A histidine on a largely helical surface marks this site on a PROP1-like PPR domain-containing protein from fabids. The binder is a nanobody, numbered sequentially along its chain. All structures and binding effects described here are computed, and none has been measured.

Target, possibly one domain of the protein: MAMASSANKKKPKNNQTPESQFSCNLNFYSKSKDLHSAISLYDTALSQSTRLNQHHFNTLLYLCSISLNDPSTKDLSLRYGFRVFDHMVSNGIKTQ

Starting nanobody: EVQLVESGGGLVQAGGSLRLSCVASGIIDSRYSMAWYRQPPGNERDWVATIARVGTSYADSVKGRFTVSRDNAKNTLYLQMNSLEPEDTATYYCWDSKNKIWGQGTLVTVSS

Folding the sequences together gives this model.
Amino acid sequence: MAMASSANKKKPKNNQTPESQFSCNLNFYSKSKDLHSAISLYDTALSQSTRLNQHHFNTLLYLCSISLNDPSTKDLSLRYGFRVFDHMVSNGIKTQ
Amino acid sequence: EVQLVESGGGLVQAGGSLRLSCVASGIIDSRYSMAWYRQPPGNERDWVATIARVGTSYADSVKGRFTVSRDNAKNTLYLQMNSLEPEDTATYYCWDSKNKIWGQGTLVTVSS
Repeated sequence: MAMASSANKKKPKNNQTPESQFSCNLNFYSKSKDLHSAISLYDTALSQSTRLNQHHFNTLLYLCSISLNDPSTKDLSLRYGFRVFDHMVSNGIKTQ
Repeated sequence: EVQLVESGGGLVQAGGSLRLSCVASGIIDSRYSMAWYRQPPGNERDWVATIARVGTSYADSVKGRFTVSRDNAKNTLYLQMNSLEPEDTATYYCWDSKNKIWGQGTLVTVSS
């Protein structure tokens, strides 16, 4: 398992960019449906002022939406679903 | 067969500190997240803190007062709770995201 593996099918021009590192880690957490780790990744990106794109926001929102029916992730899903959505809108990124 | 056992709860005065431990009976896979939740009396179980391979996260109500950490050699998750308030009174549960299991909980009571 390689969180920062050189993205074999979605290779960024520069693997050192925070955005490309975020994408690699987020893809891994998305495949494993690991909302807890994705939220920690998101908070870390905020503390480092990492710029997020529409794909990043859509993936985070999707993870939150599918996690609402599980009691272990319901509270986290609600808290971060609103937070991520507000962040996306405040950055001028379209919701679609 | 991983089982989680929380300990360290008890009665403490407001402003005090406690450190909770969650001991796993098997090897903790540090690639996966673990979390602390709490259930105040008569309320739903609320998320408190997460430690993941990349970073940590905290609920707004505990940020700056609580610290989650993990000692993989001891298969133990910790929650350091400082500046405790009566609103922190709850049963605290450990959660392992890999195995999707809860511990049995440890009660924390913060008196005013």

That histidine, the target's H36, initially meets the binder's Y37 and T50. Nearby, framework W47 rests on target L76, R79 and Y80, and binder D60 forms a salt bridge with target R83. Each variant is compared with the template, the best design so far. Replacements are always in the binder, and the residues they contact belong to the target.

The first variant combines Y32F and S33A in CDR1 with R53K in CDR2. Y32 grazes D34, S33 hydrogen-bonds to D34, and R53 to N25. Predicted binding is stronger, and this becomes the template. F32 packs against D34, A33 lies on H36 and S37 with a backbone hydrogen bond to S37, and K53 only brushes Y29. Binder V54 also gains contacts with Y29, S40 and T44. Closer seating of both loops may outweigh the lost side-chain bonds, though no replacement can be credited alone.

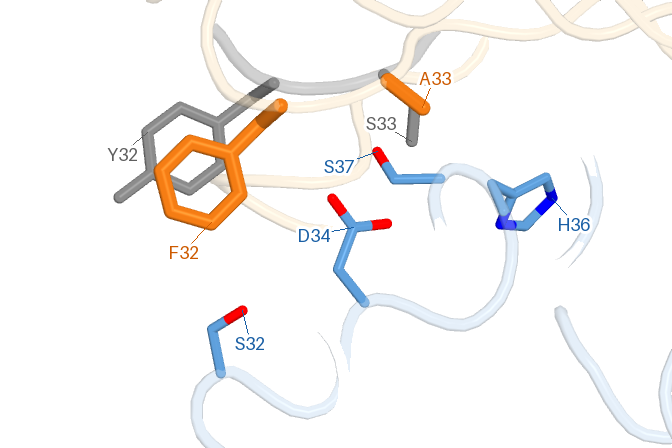
S33A and Y32F near target D34, H36 and S37, with old side chains gray, new ones orange and target residues blue. The close-ups each come from a single predicted structure, whose polar contacts are dashed; the description keeps to bonds found in a majority of the models.

Next come F32Y, T50S and G55D. F32 rests on D34 and T50 on H36, while G55 in CDR2 lightly touches S40 and T44. The calculation strongly disfavors this variant and cannot place it reliably. An acid near the target's D43 is one possible cause.

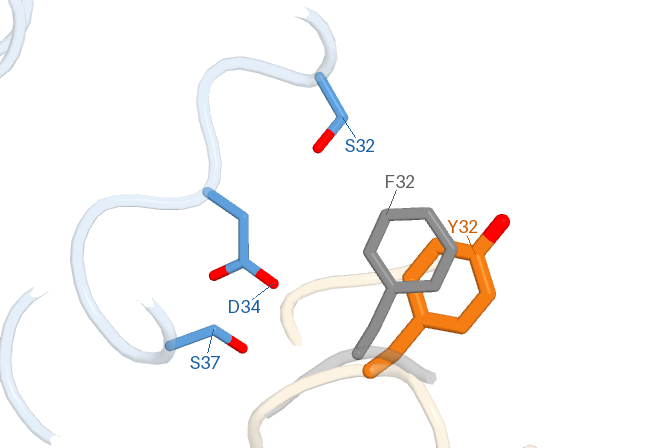
F32Y overlaid on the template's pose, beside target S32, D34 and S37.

R31V, T50Q and V54F are tried together. R31 skims F28, Y29, D34 and S37, T50 contacts H36, and V54 packs against Y29, S40 and L41. The result is expected to be a stronger binder, and all three carry forward. V31 packs on F28 and Y29, its backbone bonding to Y29. Q50 bonds to the H36 backbone, and F54 spans N25, Y29, L41 and T44. In CDR3, binder W95 and S97 gain contacts with H36. Better cover of the target's aromatic and aliphatic side chains plausibly contributes, but the shares cannot be separated.

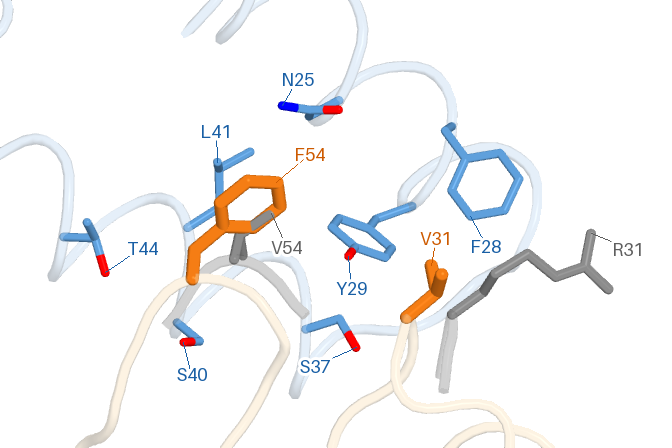
V54F and R31V among target N25, F28, Y29, L41 and T44.

G55E puts an acid where glycine makes a backbone hydrogen bond to S40. It is predicted to impair binding severely. E55 keeps that bond and adds one to T44, but presses against the negatively charged D43. Binder F54 loses its backbone bond to T44, and W47 its contacts with D75 and R79. Crowding and charge repulsion probably both contribute.

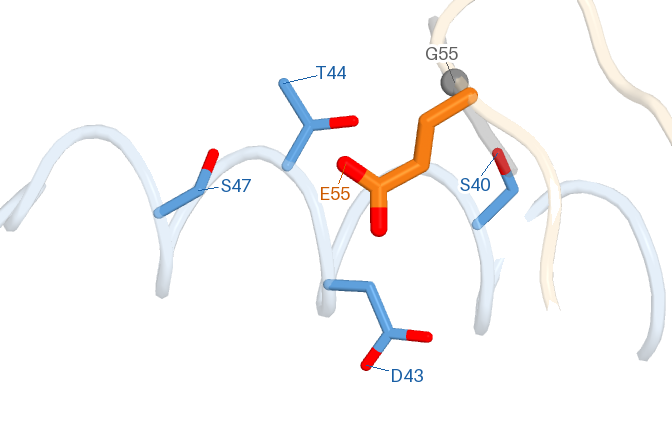
G55E beside target S40, D43 and T44.

K53R restores the original arginine at a position that scarcely reaches Y29. Predicted binding is much weaker. R53 touches Y29 just as lightly, and neighboring binder F54 loses its packing on T44. The bulkier group may disturb the loop, but the contacts hardly explain so large an effect.

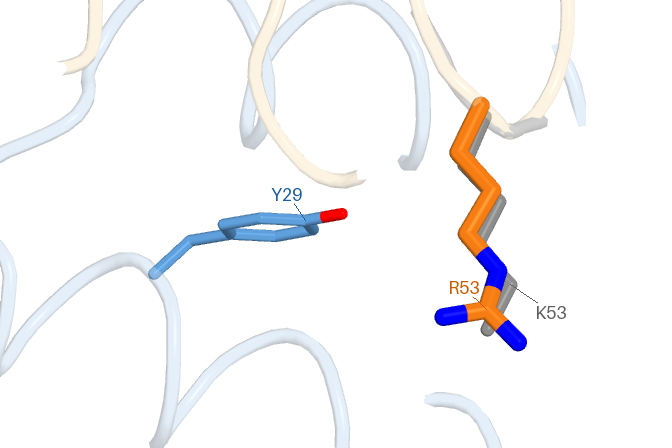
K53R near target Y29.

In CDR3, S97H replaces a serine that hydrogen-bonds to D34 and packs against H36. This variant is heavily disfavored by the calculation, and no dependable complex emerges. A ring may not fit where the small hydroxyl does.

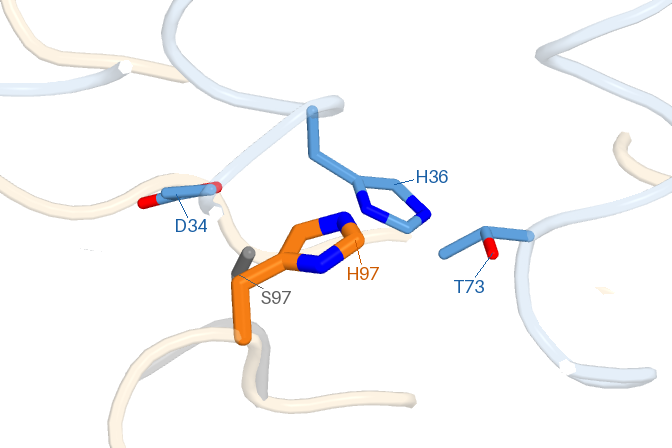
S97H overlaid on the template's pose, near target D34, H36 and T73.

V31M lengthens the side chain lying on F28 and Y29. Predicted binding is essentially unchanged, and the template keeps valine. Methionine preserves the packing and the backbone bond to Y29, suggesting that its extra reach finds nothing more to use.

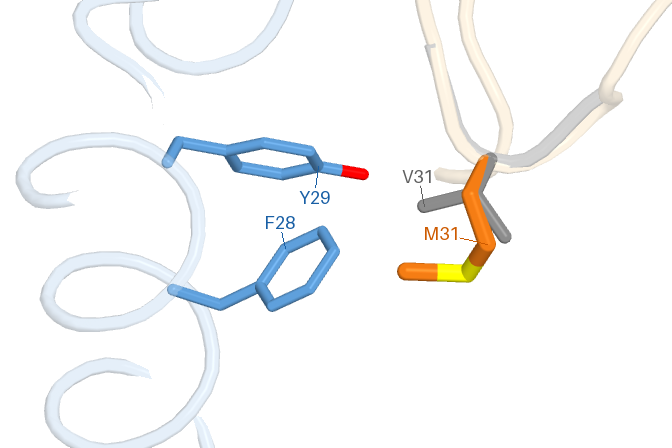
V31M against target F28 and Y29.

G55L places an uncharged side chain at the glycine whose backbone bonds to S40. The variant is expected to be a weaker binder. L55 retains the bond and packs on D43, but binder S57 loses its bond to D43, F54 its bond to T44, and W47 its packing on R79. Bulk alone therefore seems costly here, with glutamate's charge likely adding to its larger penalty.

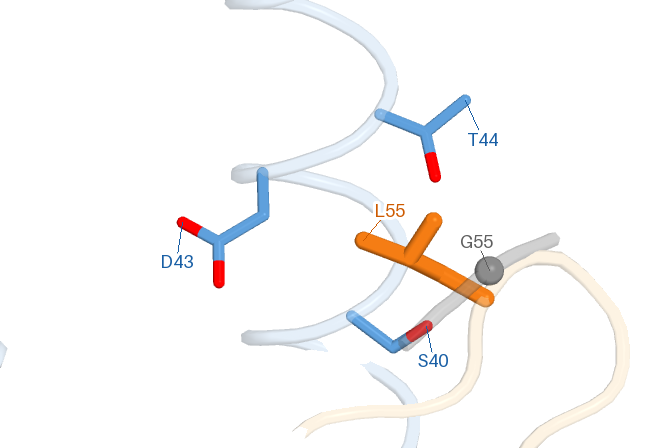
G55L beside target S40, D43 and T44.

K100H alters a CDR3 lysine that hydrogen-bonds to the backbone of K33. Predicted binding is far weaker, with the binder's placement left uncertain. Histidine is shorter and mostly neutral, so it may fail to reach that backbone or to complement the target's nearby D34.

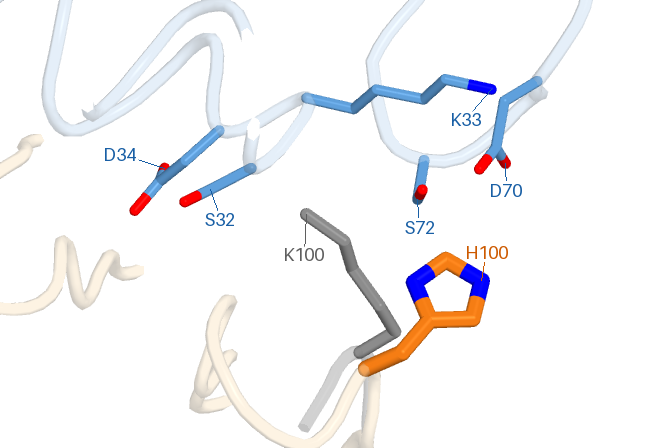
K100H overlaid on the template's pose, near target S32, K33 and D34.

Another variant joins A33V, T56N and S57Y. A33 sits on H36 and S37, T56 grazes S40, and S57 bonds to D43. The calculation disfavors it by a wide margin, and the binder adopts a different pose. V33 now meets Y29, S37 and S40, N56 brushes Q21, and Y57 packs on Q21, F22 and L41 while bonding to N25 and the Q21 and F22 backbone. The larger side chains may be incompatible with the earlier seating.

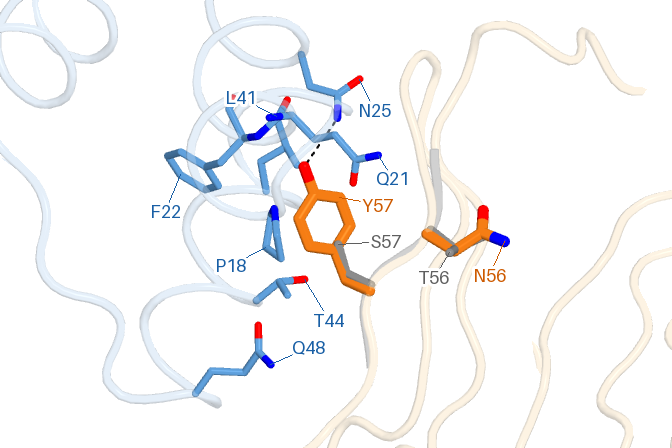
S57Y and T56N near target Q21, F22, N25 and L41, with the old binder overlaid on the new pose.

T56A, A59K and K100L change two CDR2 residues that lightly touch S40 and R79, respectively, and the lysine bonded to the K33 backbone. Together they are predicted to impair binding greatly, leaving no trustworthy pose. Leucine cannot make the lysine's bond, and K59 would bring positive charge toward R79. Either could matter.

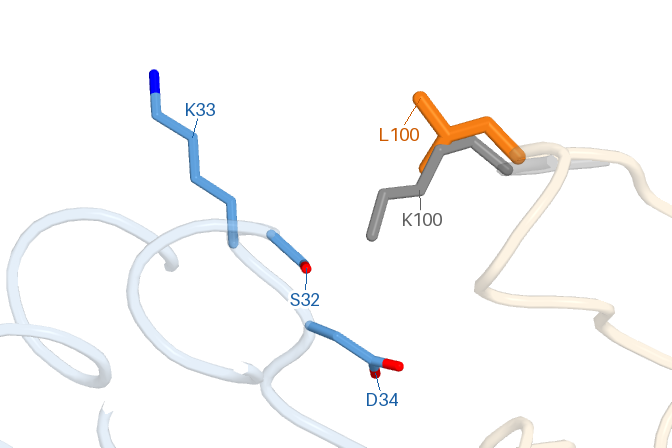
K100L overlaid on the template's pose, near target S32, K33 and D34.

F54L, S57G and S97Y follow. F54 covers N25, Y29, L41 and T44, S57 bonds to D43, and S97 to D34. This is expected to be a much weaker binder, and its position is unresolved. It gives up an aromatic ring and both serines, so the cause cannot be singled out.

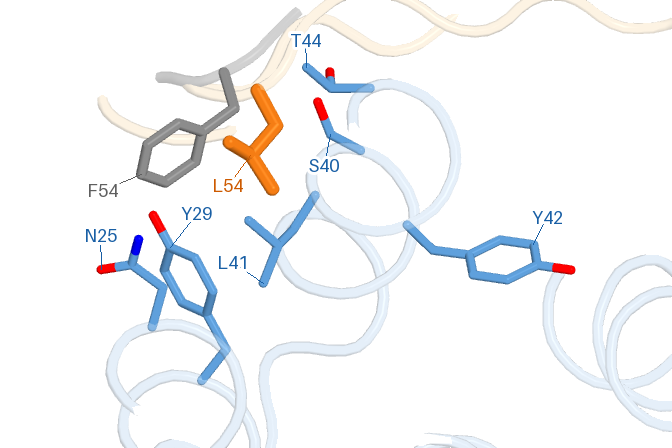
F54L overlaid on the template's pose, among target N25, Y29, L41 and T44.

The next set is V31I, W95F and S97N. V31 lies on F28 and Y29, W95 bonds to H36 and packs on H36 and S72, and S97 contacts D34 and H36. Predicted binding falls sharply, with no credible arrangement found. Since position 31 accepts methionine, the CDR3 replacements are likelier causes. Phenylalanine, in particular, lacks tryptophan's hydrogen-bonding ring NH.

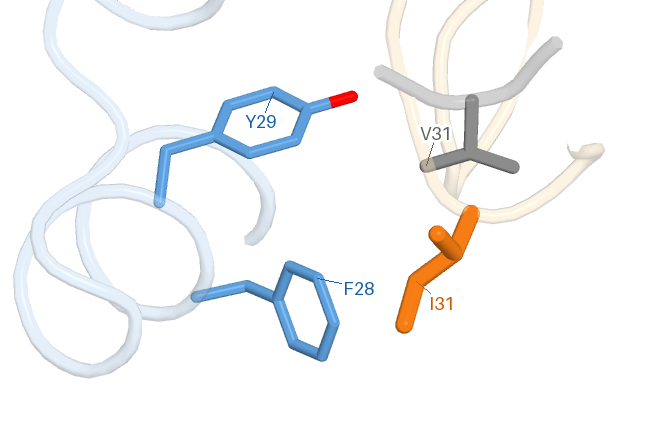
V31I beside target F28 and Y29.

F32N, Q50N and F54N introduce asparagine at three positions. F32 packs on F28 and D34, Q50 engages H36, and F54 covers the patch around Y29 and L41. The combination is strongly disfavored by the calculation, which settles on no reliable complex. Short polar amides probably cannot supply the packing of two aromatic rings.

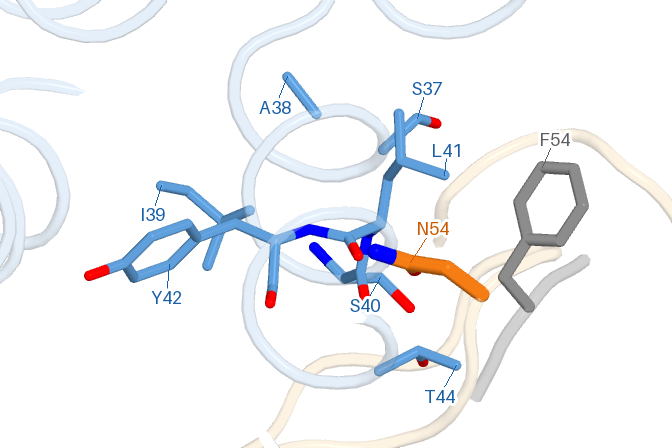
F54N overlaid on the template's pose, near target S40, L41 and T44.

A52G removes a CDR2 methyl group that only skims S37 and S40. It is predicted to improve binding and joins the template. G52 remains in faint contact with S40, and no new interaction explains the gain. Glycine may let the loop settle more comfortably against the helix.

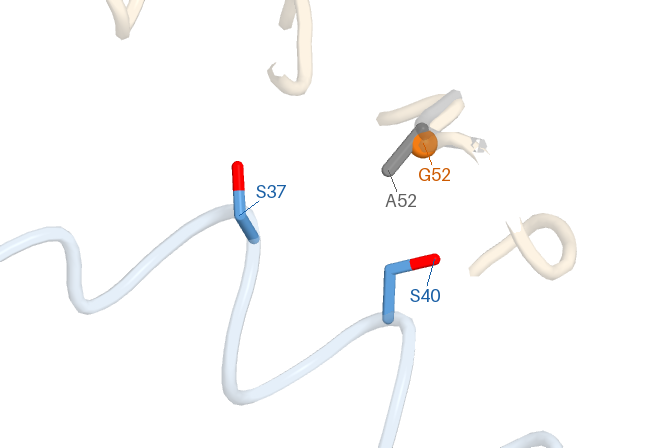
A52G near target S37 and S40.

F32Y, G52F and K53R are then combined. F32 packs on F28, G52 grazes S40, and K53 brushes Y29 and S40. Predicted binding is much weaker, and the docking is uncertain. K53R has already been costly alone, and a ring at 52 may crowd the helix.

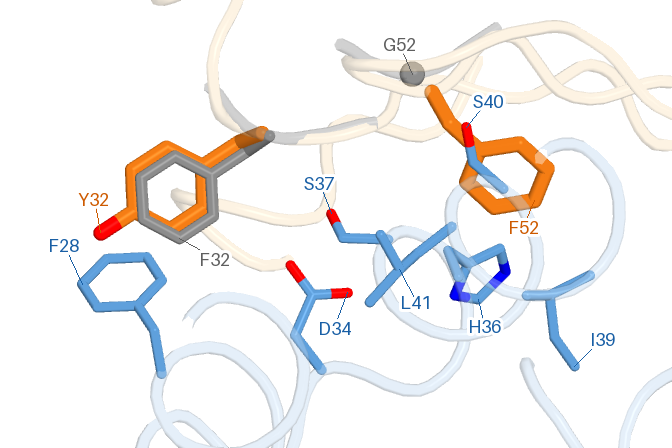
G52F and F32Y overlaid on the template's pose, near target F28, D34, H36, S37 and S40.

F32I, F54K and G55R replace the ring on F28, the ring on Y29 and L41, and the glycine bonded to S40. The variant is expected to be a far weaker binder, and it cannot be positioned with confidence. Lost aromatic packing and bulk at 55 could each outweigh any attraction to D43.

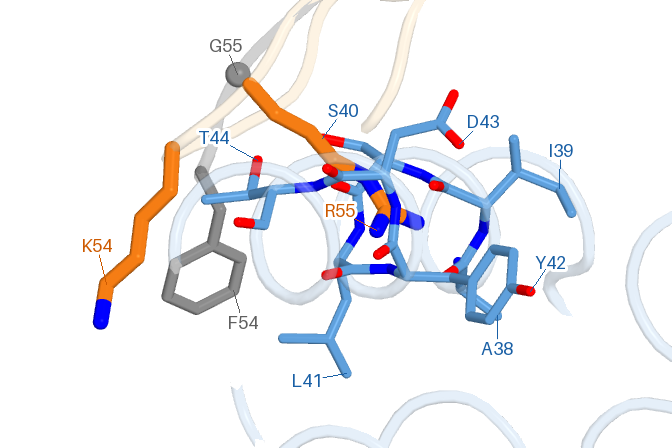
F54K and G55R overlaid on the template's pose, near target S40, L41, D43 and T44.

S57W enlarges the serine that hydrogen-bonds to D43. The replacement is predicted to impair binding substantially. W57 still bonds to D43 and packs on both S40 and D43, yet binder W47 loses its backbone bond to D75 and its packing on R79. The indole seems to gain local contact by levering the framework away.

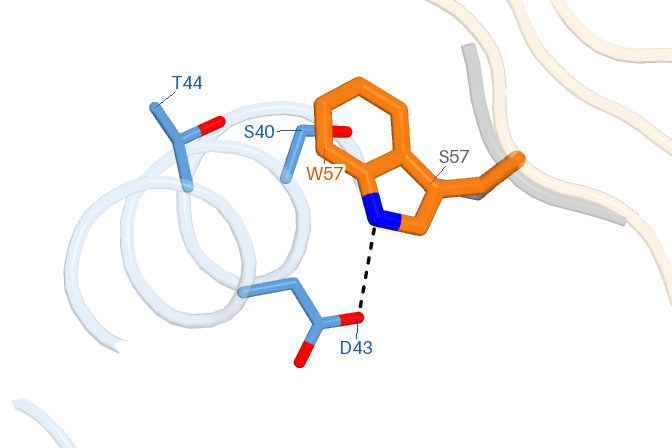
S57W beside target S40, D43 and T44, with the old binder overlaid on the new pose.

Q50L exchanges the glutamine that packs on H36 and bonds to its backbone for a nonpolar residue of similar size. The calculation favors it, and it is kept. L50 gives up the bond but packs on H36, I39 and S40, while binder Y37 and W102 gain contact with T73. Filling this partly hydrophobic spot appears to be worth more than the polar bond.

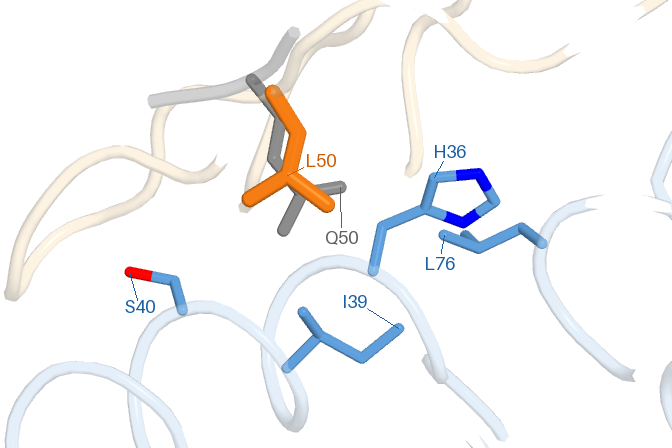
Q50L among target H36, I39, S40 and L76.

That variant is the best overall, with predicted binding far stronger than the starting design's and a confidently modelled interface. It carries R31V, Y32F, S33A, T50L, A52G, R53K and V54F.

Final nanobody: EVQLVESGGGLVQAGGSLRLSCVASGIIDSVFAMAWYRQPPGNERDWVALIGKFGTSYADSVKGRFTVSRDNAKNTLYLQMNSLEPEDTATYYCWDSKNKIWGQGTLVTVSS

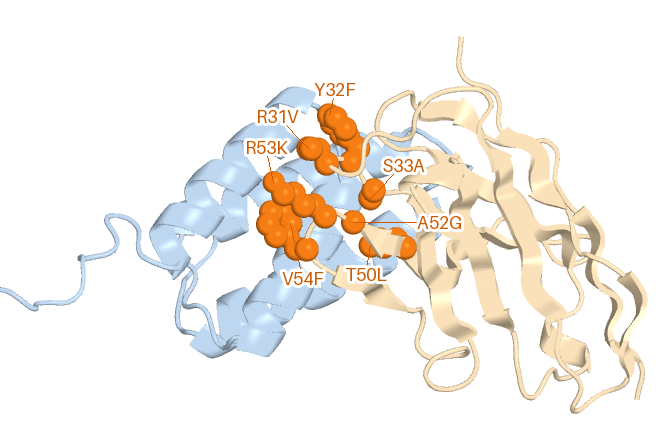
The final complex, with the target pale blue, the binder pale orange and side chains that differ from the start shown as orange spheres.

The predictions favor a binder that surrounds the target's H36 with A33, Y37, L50 and W95, with leucine preferred to glutamine at 50. They also favor nonpolar cover for target F28, Y29 and L41, supplied by valine or methionine at 31 and phenylalanines at 32 and 54, although those rings and A33 were only tested alongside other replacements. Framework W47 on L76, R79 and Y80, and D60 paired with R83, persist from the start but were never varied.

Along the target helix bearing S40, D43 and T44, the predictions favor small residues: glycine at binder positions 52 and 55, and serine at 57. Lysine is preferred to arginine at 53, and S97 and K100 are worth keeping for their bonds to target D34 and the K33 backbone. The changes to avoid are bulk at 55, 57 or 97, an acid beside D43, and added local contacts that come at the expense of W47's hold on the target.